Our starting design is a helical minibinder of 87 residues, and it sits against two helices of a NAD/GMP synthase domain-containing protein from Methanosarcinales. The structures and rankings we discuss all come from computer prediction, with nothing measured at the bench.

Here is the target: MTLVDLVERLEGLLADTGGVVVAFSGGVDSTLLAYLSLKVLGERAVAVTANLSSLAPGGLGVARQVACELGIRHRVVDYDELSEYGVAENGRDRCYYCKKGLFRRLRVVAGDFGFDVIVDGTSSSDLEEWRPGYRAALEAGVLMPYVECGVGREEIRAISRGFGLPGNEGLHAMCLSTRFPYGQRITVEGIRRVGLAEEYLRGLGLDELRVRDHGGIARIEVDPKEFGVIIDRSSDVSDHLRALGFRYVTLDLDGFRSGSMDL

And here is the starting binder: MEFLDEEELRNLSPKELIDYMEERLIYHYGIAKNRKLRKVYKRLFRLASEYIEKAREGEADEEDVRRYARVFAELDKAFERASREAQ

A model of the two together, with the target as the first chain:
């Protein structure tokens, strides 16, 4: 089955809905979904982005920019996920409870537009990995077009390149909840501390970085070729992060790794 | 999706050539807004699908894939011009 065959299946599925709310992050998966929804449904496609309490500063910017470039109707809703049951405890089911509350909010928005269908960018690759978002979407009656059509991560990227769509990371990459190990409670102060630490380090000229918070131990992840920047300024980096509330400041010698808390 | 010339295509692996053809088909699908453009697209799609299928089913060696890519590129060039003129 060619990529065009997959696109035609996705478009047919979306057309049959009659109108959708797209759970929209501005990332590749949700951008392609929003693009196809707009193409097929026109004004009956609305992208909705949740302004999470755990977003890094400027985290909504990508979603706003992409929605503007697509020309899709776009709404931002405030969502304090840290107040939802099961989220702040940061257990292995955090993402499930966060998504469950999100879909409840999106259902209200869908009702305001007169739409019955919410679509989510969960892919066949996410299903193979048994991602918690899949369960929440299934229970909430959310349509997952990529799963229905057998479309995985690589197909989404290739289709997106073919259409010339942006390849942004999306809101999930801007969410700071992943800076905390499972079982460590996520607090507004913890989010603030990590966000400010990452902002400070970015100000040193570092591109890809994370500050993981292990009970007050800051574990800095940067590209190994950037280690010199950190080491050359070690006293300043250590003093700054301690002033933010970290007890120890460390450098991860394995470098930058997306999703390292899941190891 | 950017059109690649013959020199650029020669630098691609057989897998990359197949991927390129597929991504170019998506590009054309996306810009085919009228009946004339859809007719042009459908002819390119039918040819390219045959080539892609043969390559994935093991009915084509590397030299066959490179030949397919060259034929595809010539048709793609012609369709690119037709698409620009229709816009």
């Amino acid at each position: 089955m060619t990529l065009v065959d997959l696109v035609e299946r996705l478009e047919g599925l979306l057309a049959d809905t009659g109108g959708v709310v797209v759970a929209f992050s501005g990332g590749v998966d949700s951008t392609l979904l929003a693009y196809l929804s707009l193409k097929v449904l026109g004004e009956r496609a609305v992208a909705v982005t949740a302004n999470l309490s755990s977003l890094a500063p400027g985290g909504l910017g990508v979603a706003r920019q992409v929605a503007c470039e697509l020309g899709i109707r776009h709404r931002v809703v405030d969502y304090d996920e840290l107040s939802e049951y099961g989220v702040a405890e940061n257990g292995r089911d955090r993402c499930y409870y966060c998504k469950k509350g999100l879909f409840r909010r999106l259902r209200v928005v869908a009702g305001d537009f007169g739409f019955d269908v919410i679509v989510d960018g969960t892919s066949s690759s996410d299903l193979e990995e048994w991602r918690p978002g899949y369960r929440a979407a299934l229970e909430a009656g959310v349509l997952m077009p990529y799963v229905e059509c057998g479309v995985g991560r690589e197909e989404i990227r290739a289709i997106s390149r073919g259409f010339g769509l942006p390849g942004n990371e999306g809101l999930h990459a801007m969410c700071l909840s992943t800076r905390f190990p499972y079982g460590q409670r996520i607090t507004v102060e913890g989010i603030r501390r990590v966000g400010l630490a990452e902002e400070y380090l970015r100000g040193l000229g570092l591109d890809e970085l994370r500050v993981r918070d292990h009970g007050g131990i800051a574990r800095i992840e940067v590209d190994p070729k950037e280690f010199g920047v950190i080491i050359d300024r070690s006293s300043d980096v250590s003093d700054h992060l301690r002033a933010l509330g970290f007890r120890y400041v460390t450098l991860d010698l394995d470098g930058f790794r997306s999703g390292s808390m899941d190891l | 999706m950017e059109f690649l010339d013959e020199e650029e295509l020669r630098n691609l692996s057989p897998k990359e050539l197949i991927d390129y053809m597929e991504e170019r088909l998506i590009y054309h699908y996306g810009i085919a807004k009228n009946r004339k453009l859809r007719k042009v697209y459908k002819r390119l799609f039918r040819l390219a699908s045959e080539y892609i299928e043969k390559a994935r089913e093991g009915e084509a060696d590397e030299e066959d894939v490179r030949r397919y890519a060259r034929v595809f590129a010539e048709l793609d060039k012609a369709f690119e011009r037709a698409s620009r003129e229709a816009q």

The binder's second helix makes most of the contact. Its Ile26 rests in a largely hydrophobic patch formed by the target's Leu3, Val4, Ile159, Gly162 and Phe163. Nearby, binder Glu22 meets the beginning of the target chain, and Glu23 reaches target Arg161. Binder Tyr29 lies along the target's first helix and hydrogen-bonds to Glu11, while Phe45 comes in from the binder's third helix. Each trial is built on, and compared with, the best design so far, which we call the baseline.

We begin with E23K. The binder's Glu23 lies against target Ala158 and Arg161 and forms a salt bridge with the arginine. The variant ranks far lower, and the baseline stays. There is no reliable pose to inspect, but lysine would put a positive charge beside a positive arginine, probably turning attraction into repulsion.

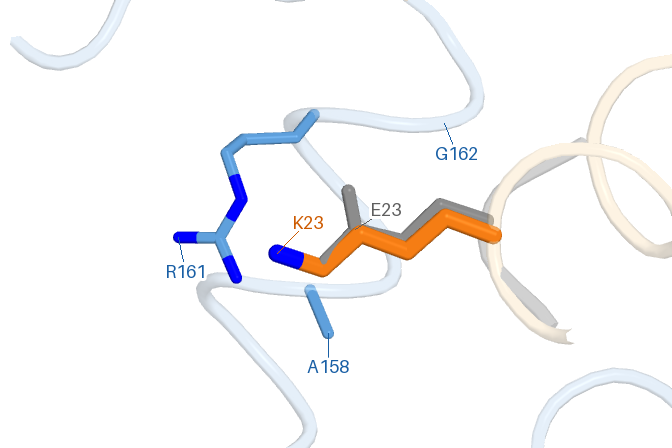
E23K laid onto the earlier design's pose near target Ala158, Arg161 and Gly162, with the old side chain gray, the new one orange and target residues blue. Only one of the repeated predictions is pictured each time, with dashes for its possible hydrogen bonds; the discussion ignores those that don't recur across predictions.

Trial 2 makes the edit E23Q, giving that same partner of Arg161 a neutral side chain of similar size. The modelled interaction gets much weaker, and the binder cannot be placed with confidence. Glutamine can hydrogen-bond but cannot form a salt bridge. Taken with the lysine result, this suggests that the negative charge itself matters here.

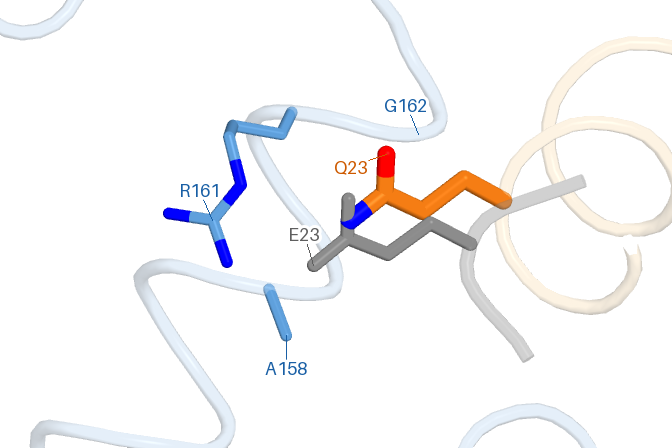
E23Q beside target Ala158, Arg161 and Gly162.

Trial 3 combines M1N, I26Y and Y41T. In the baseline, binder Met1 touches target Gly162, Ile26 fills the hydrophobic patch, and Tyr41 only grazes target Val4. This design ranks far lower and has no dependable pose. A tyrosine ring may be too bulky for the patch, but with three edits at once we cannot single it out.

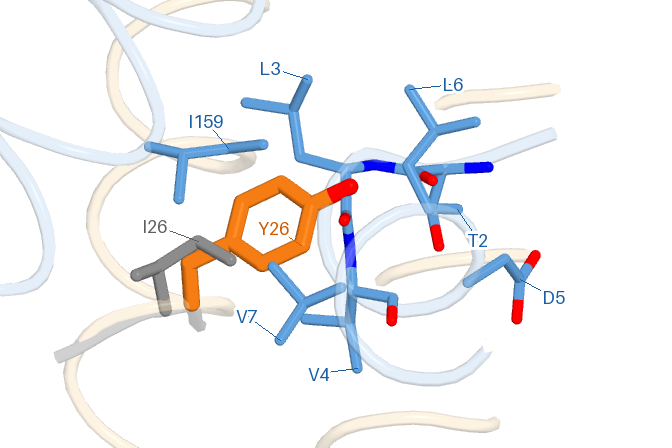
I26Y superimposed on the earlier design's pose, with target residues Thr2 through Val7 and Ile159.

In trial 4, F45Y and R56K both change the binder's third helix. Phe45 rests on target Thr2 and Val4, and Arg56 brushes target Met1. The pair ranks higher and becomes the baseline. Tyr45 uses its added hydroxyl to hydrogen-bond to target Asp5, and Lys56 bonds to the backbone of target Met1. These new polar contacts plausibly outweigh one drawback, which is that binder Glu53 now sits near the like charge of Asp5. How the gain divides between the edits is unclear.

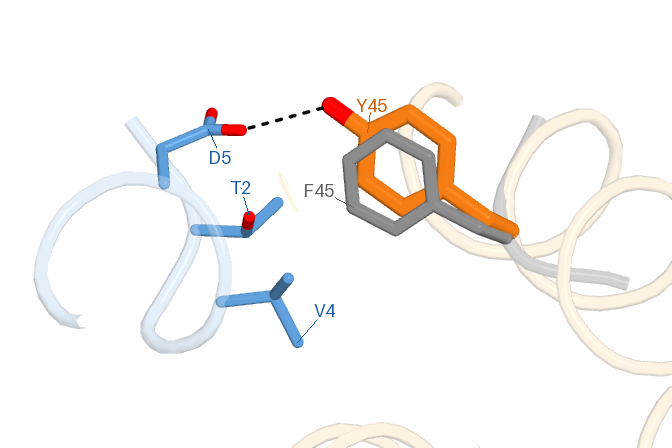
F45Y with target Thr2, Val4 and Asp5.

Trial 5 is I26L, which swaps the isoleucine in the hydrophobic patch for its isomer. The modelled interaction is far weaker, so we keep isoleucine. Leu26 touches the very same target residues, and the contacts therefore don't explain the drop. Shape might: isoleucine branches at the beta carbon, right beside the backbone, whereas leucine carries its branch farther out.

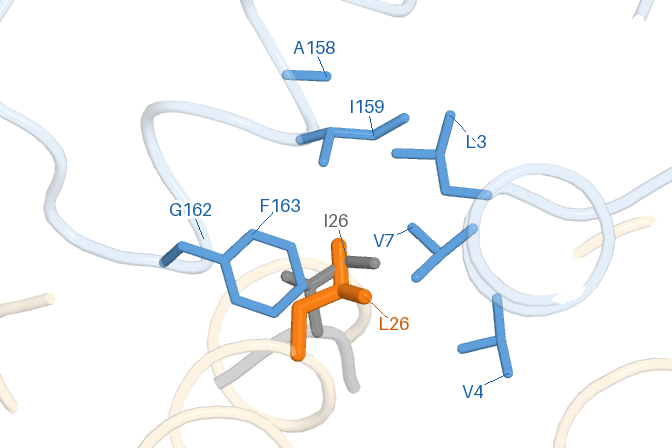
I26L among target Leu3, Val4, Val7, Ala158, Ile159, Gly162 and Phe163.

Trial 6 takes the same isoleucine, in the same patch, and makes I26V. This ranks higher, and valine joins the baseline. Val26 keeps the contacts with target Leu3, Ile159, Gly162 and Phe163, although Val4 slips out of reach in this model. Valine preserves the beta branch and is one carbon smaller. A reasonable reading is that this shallow spot suits a compact side chain that lets the helices sit close together.

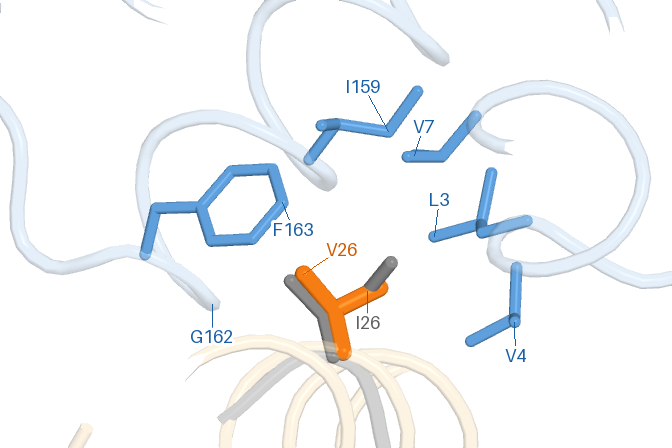
I26V among target Leu3, Val4, Val7, Ile159, Gly162 and Phe163.

Next, in trial 7, comes L25P. Binder Leu25 lies within the second helix and makes only glancing contact with target Val4. The ranking falls steeply, with no trustworthy pose, and the edit is dropped. Proline lacks the backbone amide hydrogen that a helix relies on, so it probably distorts the segment carrying most of the interface. A residue can matter even when it hardly meets the target.

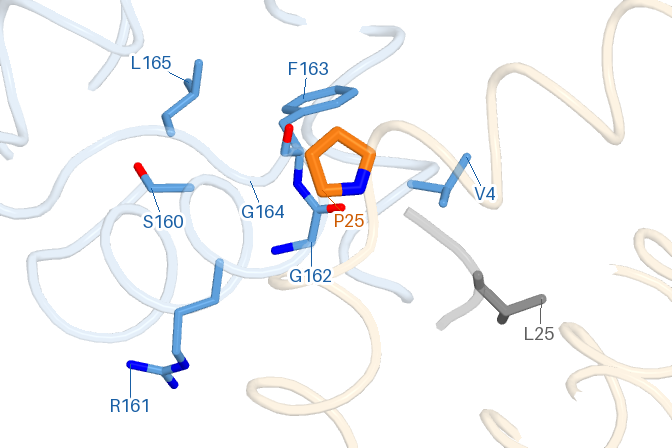
L25P placed on the earlier design's pose, with target Val4 and the stretch from Ser160 to Leu165.

Trial 8 tries E22V. The binder's Glu22 leans on target Leu3 and hydrogen-bonds to its backbone. The variant ranks far below the baseline, and the prediction gives no clear placement. Backbone groups at the start of a helix, where Leu3 sits, often need an outside partner. Valine's side chain cannot be one, which is a likely cause of the loss.

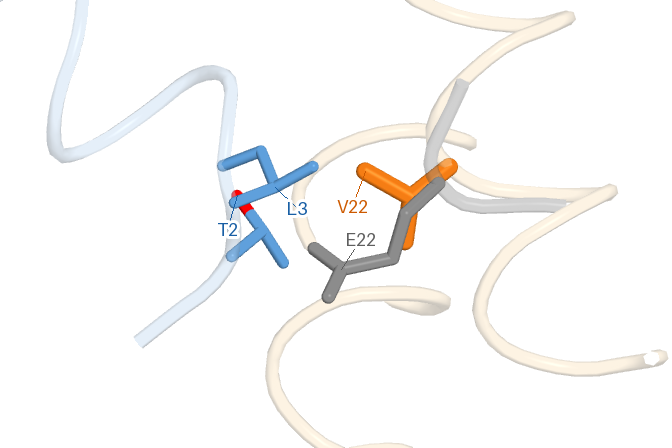
E22V overlaid on the earlier design's pose beside target Thr2 and Leu3.

Trial 9 brings together E22N, A69G and V71A. Glu22 still holds the Leu3 backbone, while Ala69 and Val71, in the binder's fourth helix, have no lasting contact with the target. The modelled interaction gets stronger, and all three edits go forward. Asn22 keeps the backbone hydrogen bond and lies against both Thr2 and Leu3. Elsewhere, binder Tyr45 now packs against target Asp5, the unfavorable approach of Glu53 to Asp5 disappears, and Lys56 loses its bond to target Met1.

Position 22 evidently needs no charge to make its bond, and a shorter polar side chain may fit well there. Still, the fourth-helix edits could act indirectly, so we cannot credit asparagine alone.

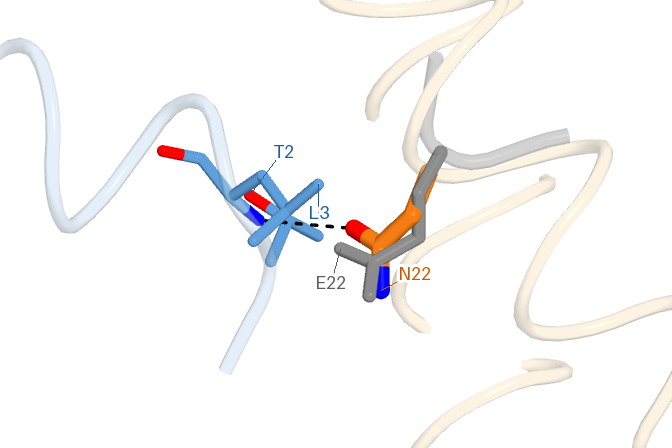
E22N beside target Thr2 and Leu3.

Trial 10 is V26L. In the current baseline, Val26 touches the whole hydrophobic patch, Val4 included. Leucine ranks much lower, and valine stays. Leu26 reaches the same target residues, but binder Glu23 loses its contact with Ala158, hinting that the larger side chain nudges the helix. Leucine has now fallen well short of both isoleucine and valine, which supports a preference for beta branching.

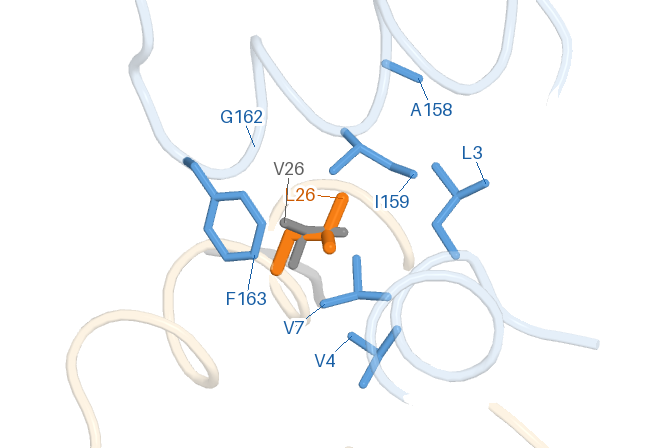
V26L surrounded by target Leu3, Val4, Val7, Ala158, Ile159, Gly162 and Phe163.

For trial 11 we have E23V, Y29K and Y45K. Binder Glu23 pairs with target Arg161. Tyr29 covers Val4, Val7, Glu8, Glu11 and Phe163 and hydrogen-bonds to Glu11, while Tyr45 rests on Thr2 and Asp5 and bonds to Asp5. The modelled interaction weakens sharply, and the baseline is unchanged.

The binder now adopts a different pose, with Val23 on the patch that Val26 had occupied. Neither lysine finds a consistent contact, despite the target's acidic residues near the old tyrosine sites. Removing several anchors together probably lets the binder shift, though we cannot apportion the effect.

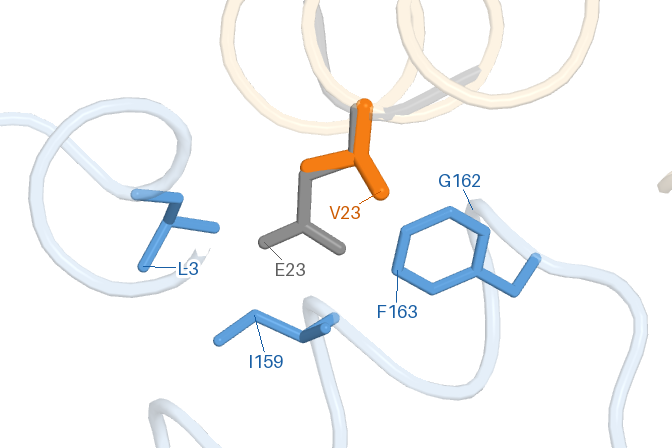
E23V with the old binder laid onto the new pose, near target Leu3, Ile159, Gly162 and Phe163.

Trial 12 makes the edit N22V, at the asparagine that touches target Thr2 and Leu3 and bonds to the Leu3 backbone. It ranks far lower, and no convincing pose emerges. Glutamate and asparagine can each supply this hydrogen bond and valine cannot, so the bond looks like the feature to preserve.

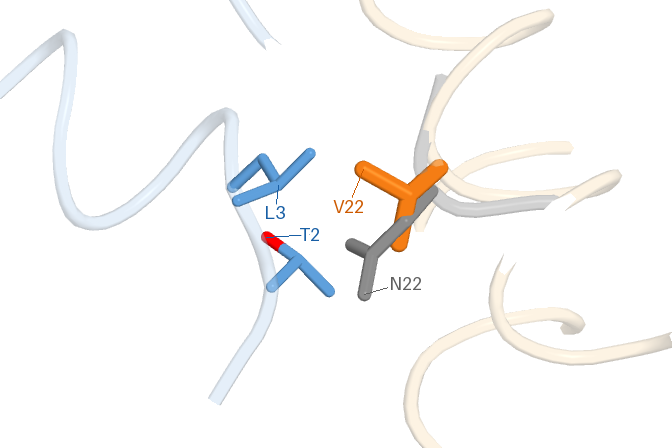
N22V set onto the earlier design's pose next to target Thr2 and Leu3.

In trial 13 the edit is Y45L, replacing the ring that lies on target Thr2 and Asp5 and hydrogen-bonds to the aspartate. The result is a much weaker modelled interaction, so tyrosine remains. Leu45 touches only Thr2. It has neither the reach nor the hydroxyl to engage Asp5, which suggests that tyrosine contributes more than hydrophobic bulk.

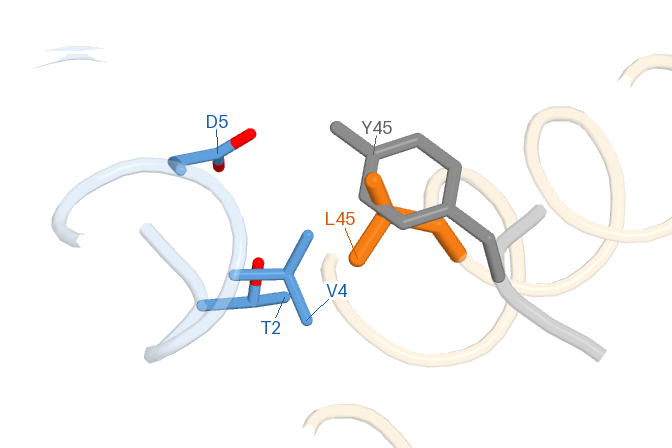
Y45L with target Thr2, Val4 and Asp5.

Trial 14 pairs N22S with E23Q, changing the binder's partners for the Leu3 backbone and for Arg161. The design ranks lower, and neither edit is kept. Ser22 only skims Leu3 and makes no hydrogen bond, perhaps because it is too short. Gln23 retains Ala158 but loses Arg161. Either loss could contribute. The drop is milder than for E23Q alone in the starting design, possibly because the rest of the interface has since improved.

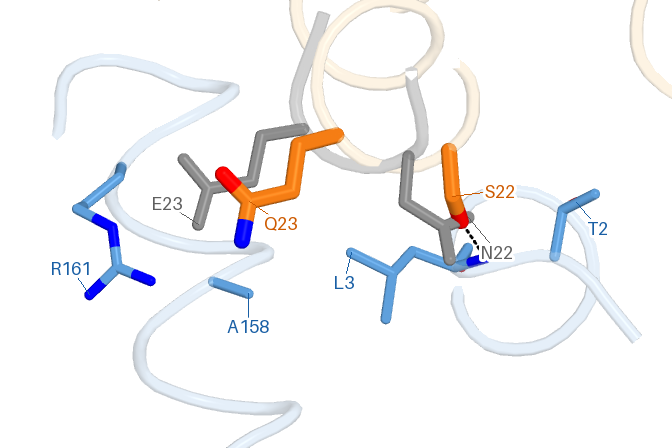
N22S and E23Q with target Thr2, Leu3, Ala158 and Arg161.

That leaves the design from trial 9 as the best overall. It carries E22N, I26V, F45Y, R56K, A69G and V71A, ranks far higher than the start, and has a confidently predicted interface.

Here is its sequence: MEFLDEEELRNLSPKELIDYMNERLVYHYGIAKNRKLRKVYKRLYRLASEYIEKAKEGEADEEDVRRYGRAFAELDKAFERASREAQ

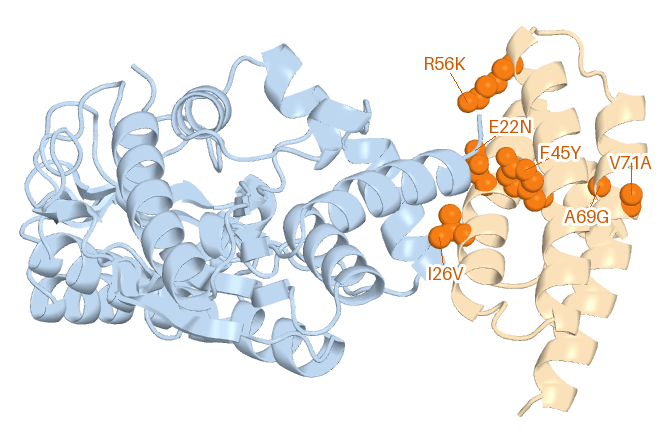
The whole final complex, with the target pale blue, the binder pale orange and side chains that differ from the start shown as orange spheres.

So what does this target want from a binder? The predictions favor an unbroken helix with a compact, beta-branched hydrophobic residue at position 26, valine being the best tried, against target Leu3, Val4, Ile159, Gly162 and Phe163. They favor a polar side chain at 22 that reaches the Leu3 backbone, such as asparagine, and a negative charge at 23 for Arg161. Tyrosine at 45 offers both packing and a hydrogen bond to Asp5. Tyrosine at 29 does likewise with Glu11, though it was never changed on its own.

The predictions argue against leucine at 26 or 45, valine at 22, a neutral or positive residue at 23, and proline at 25, where leucine rests on target Val4. The pattern they favor is a closely fitted hydrophobic center, ringed by polar side chains that each reach a specific partner on the target.